Client: The target is an archaeal NADH:ubiquinone oxidoreductase-like 20kDa subunit domain-containing protein: MSSSSEKKKPRVAIHSITGCAGCQLVIYFIRDKLLELLGEIDLVAAPMIKGKNEEGPYDICFVEGLVASQRDLENLKKWREQSKFLVAWGTCATHGNVPGIKIFMDEKQVEEAVYKDKSNLTGENTPLKPTPLEAHVRIDYRISGCPPEEIEFLRMMQHFLMDMKPVVYNEPVCVECTQREIKCLLEDGKECLGPMIRGGCDALCPVVNHGCTGCHGPLEDANIPQMLKLLKANGIPKELVKQRLQKYAGAKFEELGADIR

The starting minibinder is: GPEGMTVEEVTAEALRALDAGEMGMYAQIYAFRILYEVYDDPKSKKKRAAMRKVRAALIKNRGKGANPEVVDIFVELYKKVLARN

Structure prediction before any mutation:
Amino acid sequence: MSSSSEKKKPRVAIHSITGCAGCQLVIYFIRDKLLELLGEIDLVAAPMIKGKNEEGPYDICFVEGLVASQRDLENLKKWREQSKFLVAWGTCATHGNVPGIKIFMDEKQVEEAVYKDKSNLTGENTPLKPTPLEAHVRIDYRISGCPPEEIEFLRMMQHFLMDMKPVVYNEPVCVECTQREIKCLLEDGKECLGPMIRGGCDALCPVVNHGCTGCHGPLEDANIPQMLKLLKANGIPKELVKQRLQKYAGAKFEELGADIR
Amino acid sequence: GPEGMTVEEVTAEALRALDAGEMGMYAQIYAFRILYEVYDDPKSKKKRAAMRKVRAALIKNRGKGANPEVVDIFVELYKKVLARN
């Protein structure tokens, strides 16, 4: 089997909707590994860093940000149709992040807090409640984080390049915390959401003696009842716990059965 | 945003932000956009000149509104982009 058949470079797109640009900056921090990757893919659309961008079809499309307008929704639907694989990149895209807290507010409250002049909120600019991508379209892979970790992007691309099904890190923060031999904050009577939150951040917050605040969102198999029991045992007020669970991934926590309204 | 901006417009926005002593997320993206433009079109004298201007401004403002880590990453990548032709 000595024949060398040149594989066609995958057509990769990186798009954004409502959000900050911080998730894309993570990609640039992979340094010379970024340049190596660019030699193996065809980055055909990345409007924030390219002057010339192609429409689909795409082999892989990363979308950062959340749906907050009719334009966001229409763009997301278009990219879903144009893409073989659609990847939600960052906690805004995967879980709604802080803007997603609005699902717990009534609409009058939101309008008064956010929009003072409603005359320009029509057509494509029509506001929608902030929601993650999966509320609207099928998503193939999810890499949460605020921002997500550069190694998770690289690993996913390496899997695609090797024609392998990507494996997204899916263990609690506690696994990384234990590997780093950090003294458990919950055993010290402090607040920490690590047991139910997707790691991949290398336990960054516990390293500096701060409990996990849940920016990666819950694991699909999160044991929420046990987490609540631990926090109650440490004297953390119930209303504060509700606020913590609403902050980054409130819609997902409700889907998993948490009582956080 | 940077979508639809020319190299000249992106360069001007990056330099304005750095001269104002602020290096927000978009200013960083504008800087990396220029670096990527040279990667895609390495023989363009205009794009290389824009990249040199942005590099100089980042170094000048290092720790004075430009995050030192971002500046150092840009300078490292700048050298590698030029070396690859």

Consultant: The structures are computed, so every effect on binding is a prediction rather than a measurement.

Client: The first round gives the binder serine in place of Arg33 and phenylalanine in place of Tyr39. What happens?

Consultant: Arg33 rests against target Ile49 and Lys50, and Tyr39 against target Leu35 and Leu38. Predicted affinity is lower, so the start remains the parent sequence. No reliable pose emerges to show which substitution is responsible.

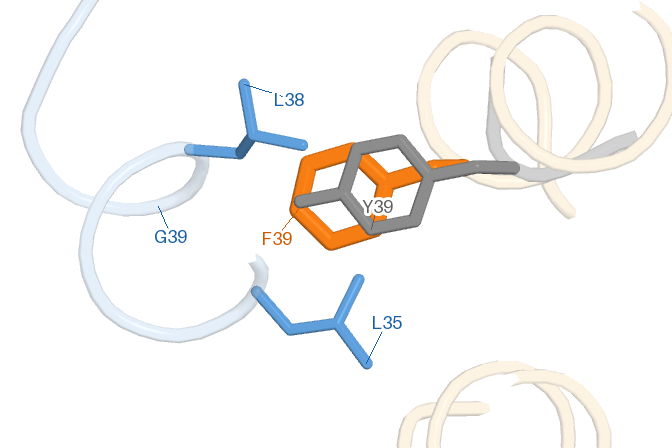
Phenylalanine (orange) in place of binder Tyr39 (gray), with target Leu35, Leu38 and Gly39 (blue). Each close-up shows one of several predicted models, with close polar atoms joined by dashes; the text counts only contacts that most of the models share.

Client: What about tyrosine in place of Phe32?

Consultant: Phe32 touches target Tyr28. This variant is expected to be a weaker binder. Its placement is uncertain, but the added hydroxyl may suit a greasy surface poorly.

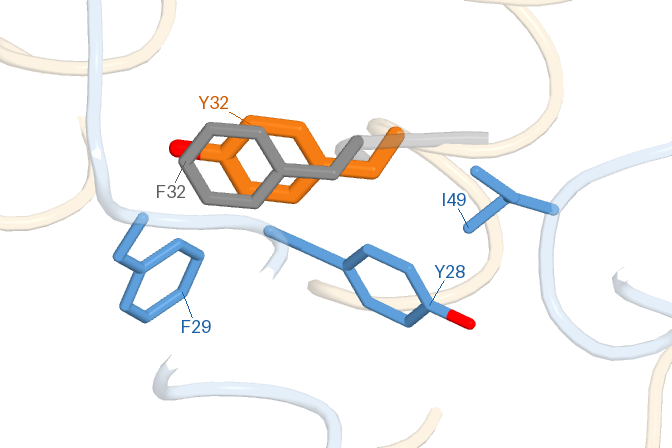
Tyrosine in place of Phe32, with target Tyr28, Phe29 and Ile49.

Client: Serine in place of Met25, with glutamine in place of Tyr36?

Consultant: Met25 meets target Ala21, Gly22 and Leu25; Tyr36 meets target Leu38, Leu43 and Lys50. The modelled interface deteriorates. There is no dependable pose, though both substitutions plausibly sacrifice hydrophobic packing.

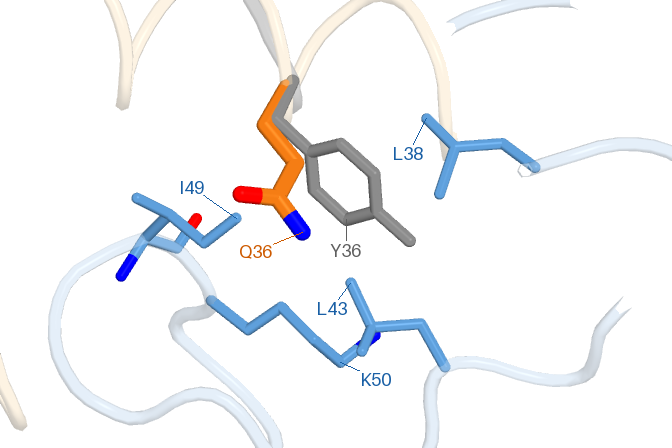
Glutamine in place of Tyr36, overlaid on the parent's pose, with target Leu38, Leu43 and Lys50.

Client: Isoleucine in place of Arg33, and glutamate in place of Tyr36?

Consultant: Both original residues touch target Lys50. Predicted affinity is lower. The geometry is unresolved, but any attraction between glutamate and that lysine apparently cannot make up for what is removed.

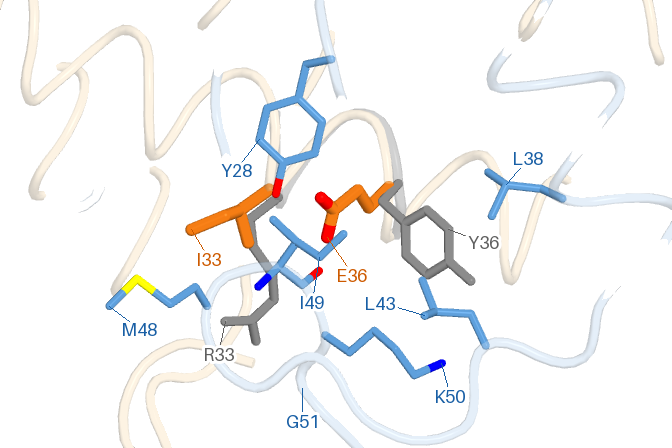
Isoleucine and glutamate in place of Arg33 and Tyr36, overlaid on the parent's pose, with target Ile49 and Lys50.

Client: Isoleucine in place of Glu37, plus tyrosine in place of Arg84?

Consultant: Glu37 hydrogen-bonds to the backbone of target Gly51, while Arg84 has no lasting contact. This is expected to be a weaker binder. Isoleucine cannot make that bond, but without a trustworthy pose the explanation is tentative.

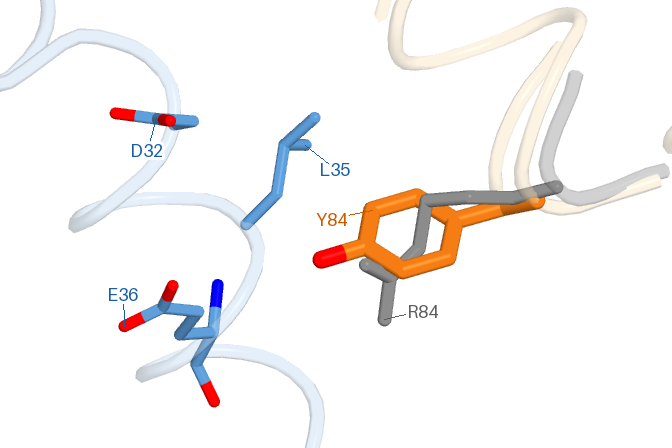
Tyrosine in place of Arg84, overlaid on the parent's pose, with target Asp32, Leu35 and Glu36.

Client: And tyrosine in place of Ile73?

Consultant: Ile73, in the binder's fourth helix, lies against target Phe29 and Arg31. Predicted affinity is much higher, and this becomes the parent sequence. Tyrosine keeps both contacts and hydrogen-bonds to the backbone of target Tyr28 and Arg31, probably anchoring the helix. Binder Phe32 also gains target Leu25, Leu34 and Ile49, although some packing elsewhere is lost.

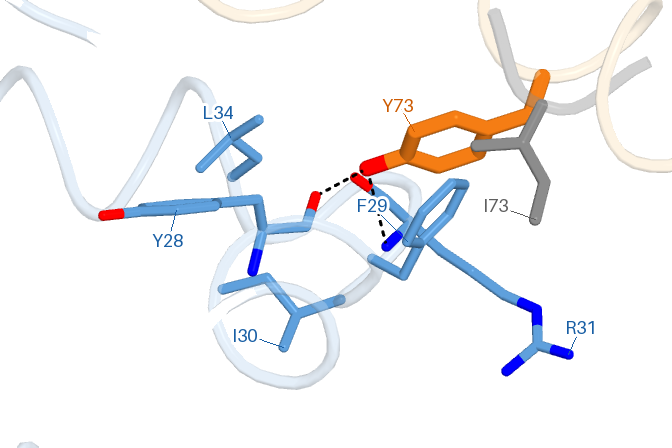
Tyrosine in place of Ile73, with target Tyr28, Phe29 and Arg31.

Client: Tryptophan in place of Met25, with arginine in place of Lys80?

Consultant: Met25 now touches target Cys20, Ala21 and Leu25; Lys80 touches target Leu35 and forms a salt bridge with Asp32. The modelled interface deteriorates. Tryptophan trades target Cys20 for Met48, and arginine loses the bridge despite keeping the charge. Either could account for the decline.

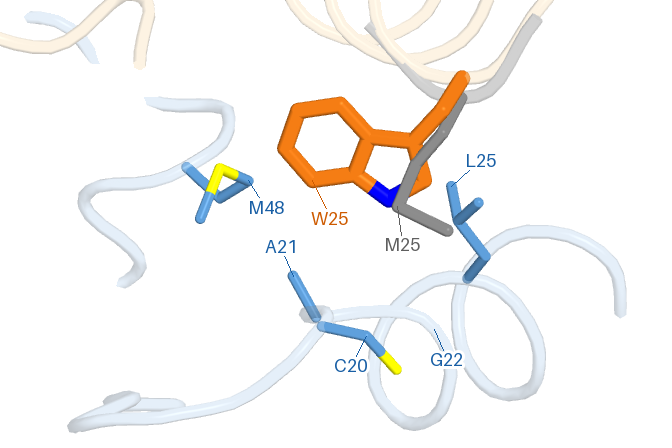
Tryptophan in place of Met25, with target Cys20, Leu25 and Met48.

Client: Proline in place of Arg33, together with phenylalanine in place of Tyr39?

Consultant: Arg33 still meets target Ile49 and Lys50, and Tyr39 now hydrogen-bonds to the backbone of target Leu38 and Gly39. Predicted affinity is much lower. Proline only grazes Ile49 and may distort the binder's second helix, while phenylalanine keeps the packing but lacks the bonding hydroxyl.

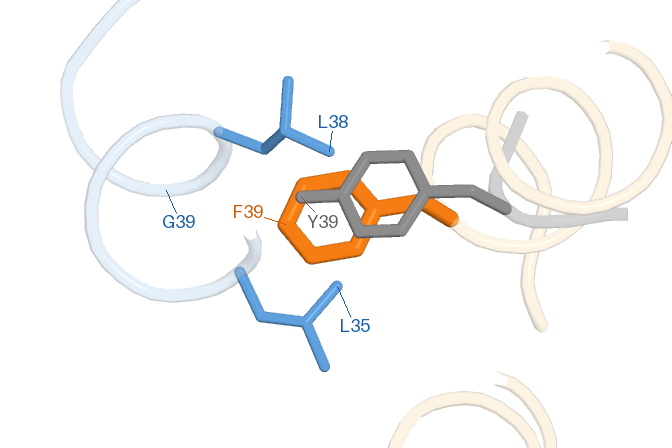
Phenylalanine in place of Tyr39, with target Leu35, Leu38 and Gly39.

Client: Isoleucine in place of Phe32, and glutamine in place of the binder's Leu35?

Consultant: Phe32 spans target Leu25, Tyr28, Phe29, Leu34 and Ile49; binder Leu35 just brushes target Leu34. The modelled interface deteriorates sharply. Isoleucine no longer reaches Leu25 or Leu34, and glutamine scarcely meets target Leu35. Poorer coverage of this hydrophobic patch is a likely cause.

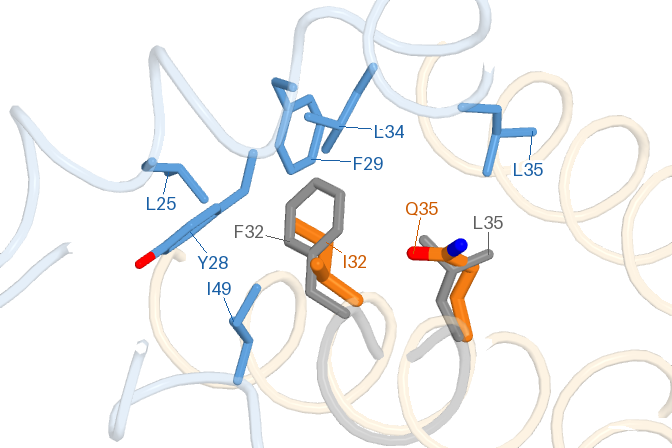
Isoleucine and glutamine in place of binder Phe32 and Leu35, with target Leu25, Tyr28 and Leu34.

Client: How about isoleucine in place of Tyr39?

Consultant: Tyr39 lies against target Leu35 and Leu38 while bonding to the nearby backbone. The variant is expected to be a weaker binder. Isoleucine hardly reaches either leucine and makes neither bond, suggesting that this position needs length and perhaps a polar tip.

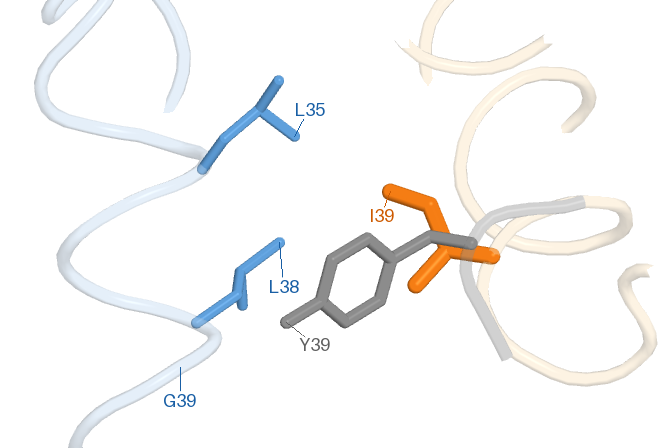
Isoleucine in place of Tyr39, with target Leu35, Leu38 and Gly39.

Client: Leucine in place of Ile29, with aspartate in place of Val70?

Consultant: Ile29 touches target Met48, and Val70 target Phe29. The modelled interface improves, so both substitutions join the parent sequence. Leucine adds target Leu25 and Tyr28 and aspartate keeps Phe29, although binder Lys80 loses its salt bridge. Leucine's shape may fit better, and aspartate may complement target Arg31, but this round cannot separate them.

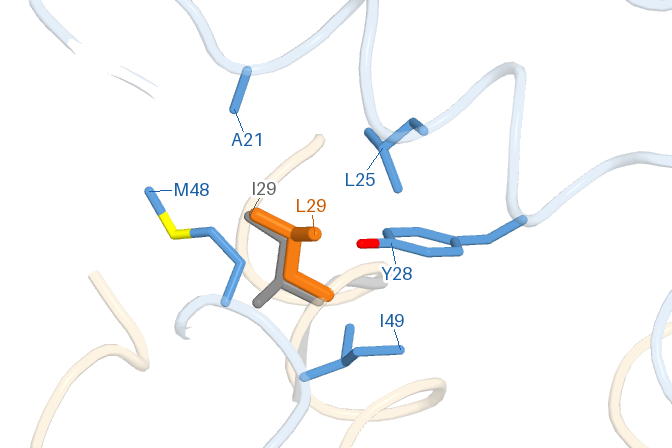
Leucine in place of Ile29, with target Leu25, Tyr28 and Met48.

Client: Phenylalanine in place of binder Leu35, plus asparagine in place of Glu69?

Consultant: That leucine only skims target Leu34, and Glu69 has no consistent partner. Predicted affinity is higher, and the parent sequence takes both. Phenylalanine covers target Leu34, Leu35 and Leu38, while Asn69 hydrogen-bonds to target Arg31 through a backbone contact. The broader packing, the new bond or both could be responsible.

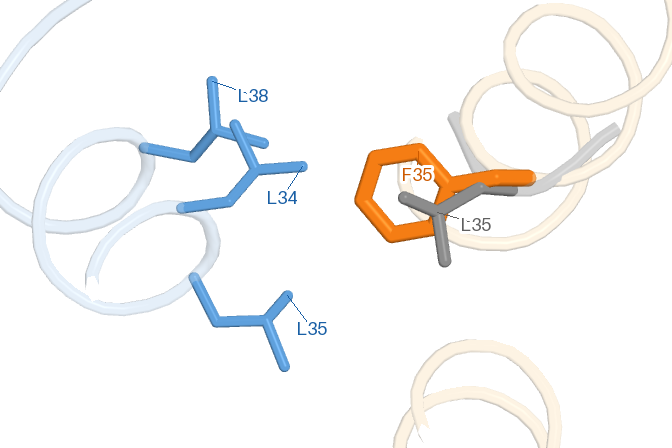
Phenylalanine in place of binder Leu35, with target Leu34, Leu35 and Leu38.

Client: What does leucine in place of Phe32 do?

Consultant: Phe32 currently contacts target Leu25, Tyr28, Phe29 and Ile49. The modelled interface deteriorates. Leucine retains only Tyr28 and Ile49, and binder Asn69 and Tyr73 lose their bonds to target Arg31. Given the tyrosine and isoleucine variants, this site seems to prefer a large, fully nonpolar ring.

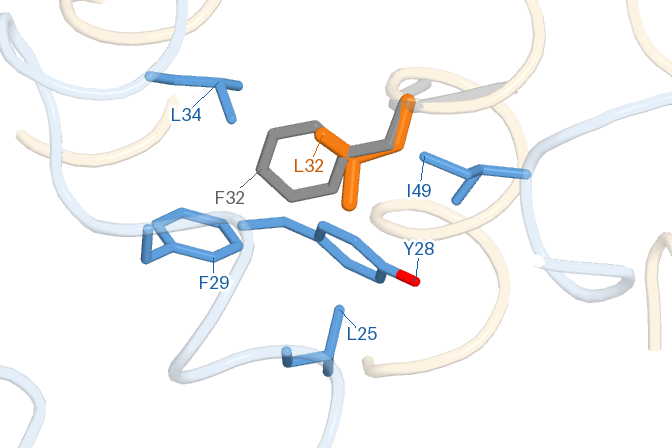
Leucine in place of Phe32, with target Leu25, Tyr28, Phe29 and Ile49.

Client: Glutamine in place of both Met25 and Leu77?

Consultant: Met25 sits against target Cys20 and Leu25, and Leu77 against target Leu34 and Leu35. This is expected to be a much weaker binder. Gln25 keeps only Leu25, Gln77 makes just glancing contacts, and binder Asp70 and Tyr73 lose a salt bridge and a hydrogen bond, respectively, to target Arg31. Polar amides probably suit these nonpolar patches poorly.

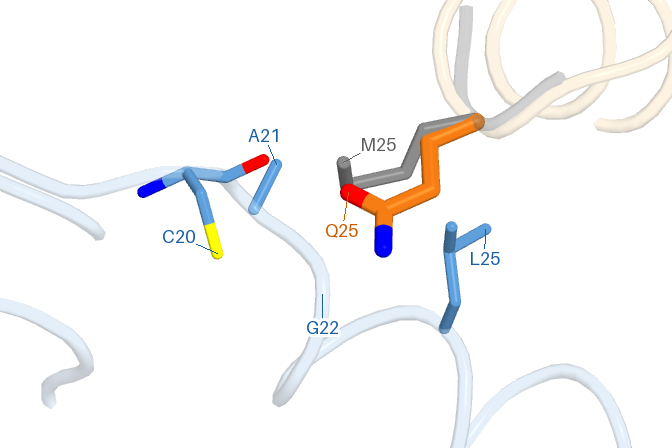
Glutamine in place of Met25, with target Cys20, Ala21 and Leu25.

Client: And proline in place of Arg33 alone?

Consultant: Arg33 lies along target Ile49 and Lys50. Predicted affinity is much lower, with no credible pose. Proline lacks the backbone hydrogen that a helix relies on, so it likely disturbs the one carrying much of the interface.

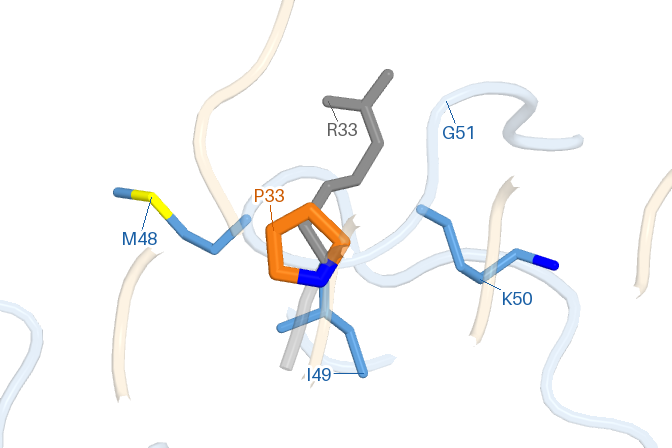
Proline in place of Arg33, overlaid on the parent's pose, with target Ile49 and Lys50.

Client: Which design ranks highest overall?

Consultant: The one carrying Leu29, Phe35, Asn69, Asp70 and Tyr73, whose predicted affinity is much higher than the start's: GPEGMTVEEVTAEALRALDAGEMGMYAQLYAFRIFYEVYDDPKSKKKRAAMRKVRAALIKNRGKGANPNDVDYFVELYKKVLARN

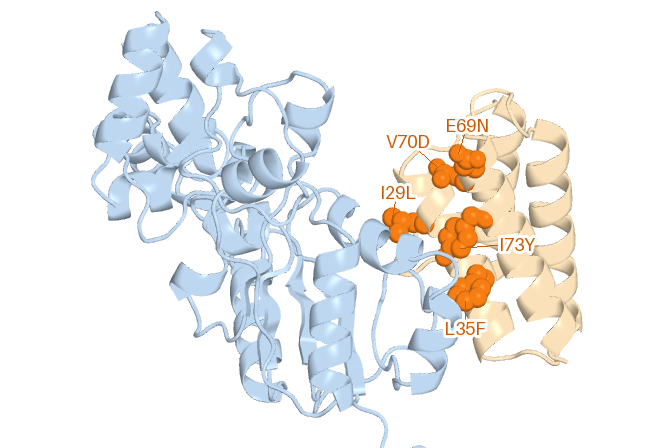
The final complex, with the target pale blue, the binder pale orange and substituted side chains as orange spheres.

Client: What does this target want from a binder?

Consultant: The predictions favor broad hydrophobic packing edged with hydrogen bonds to the target's backbone. On the binder's second helix, that means Phe32 against target Tyr28 and Phe29, nonpolar Met25 and Leu29 near target Leu25, and aromatic Phe35, Tyr36 and Tyr39 around target Leu38, with Arg33 along target Ile49 and Lys50. On the fourth helix, they favor Tyr73 for packing and backbone bonds, nonpolar Leu77, and Asn69 and Asp70 beside target Arg31.

The evidence is cleanest for Tyr73, Phe32 and Tyr39, since most other preferences come from paired substitutions. The predictions argue against proline at position 33, smaller side chains at 32 or 39, and polar replacements within the hydrophobic face.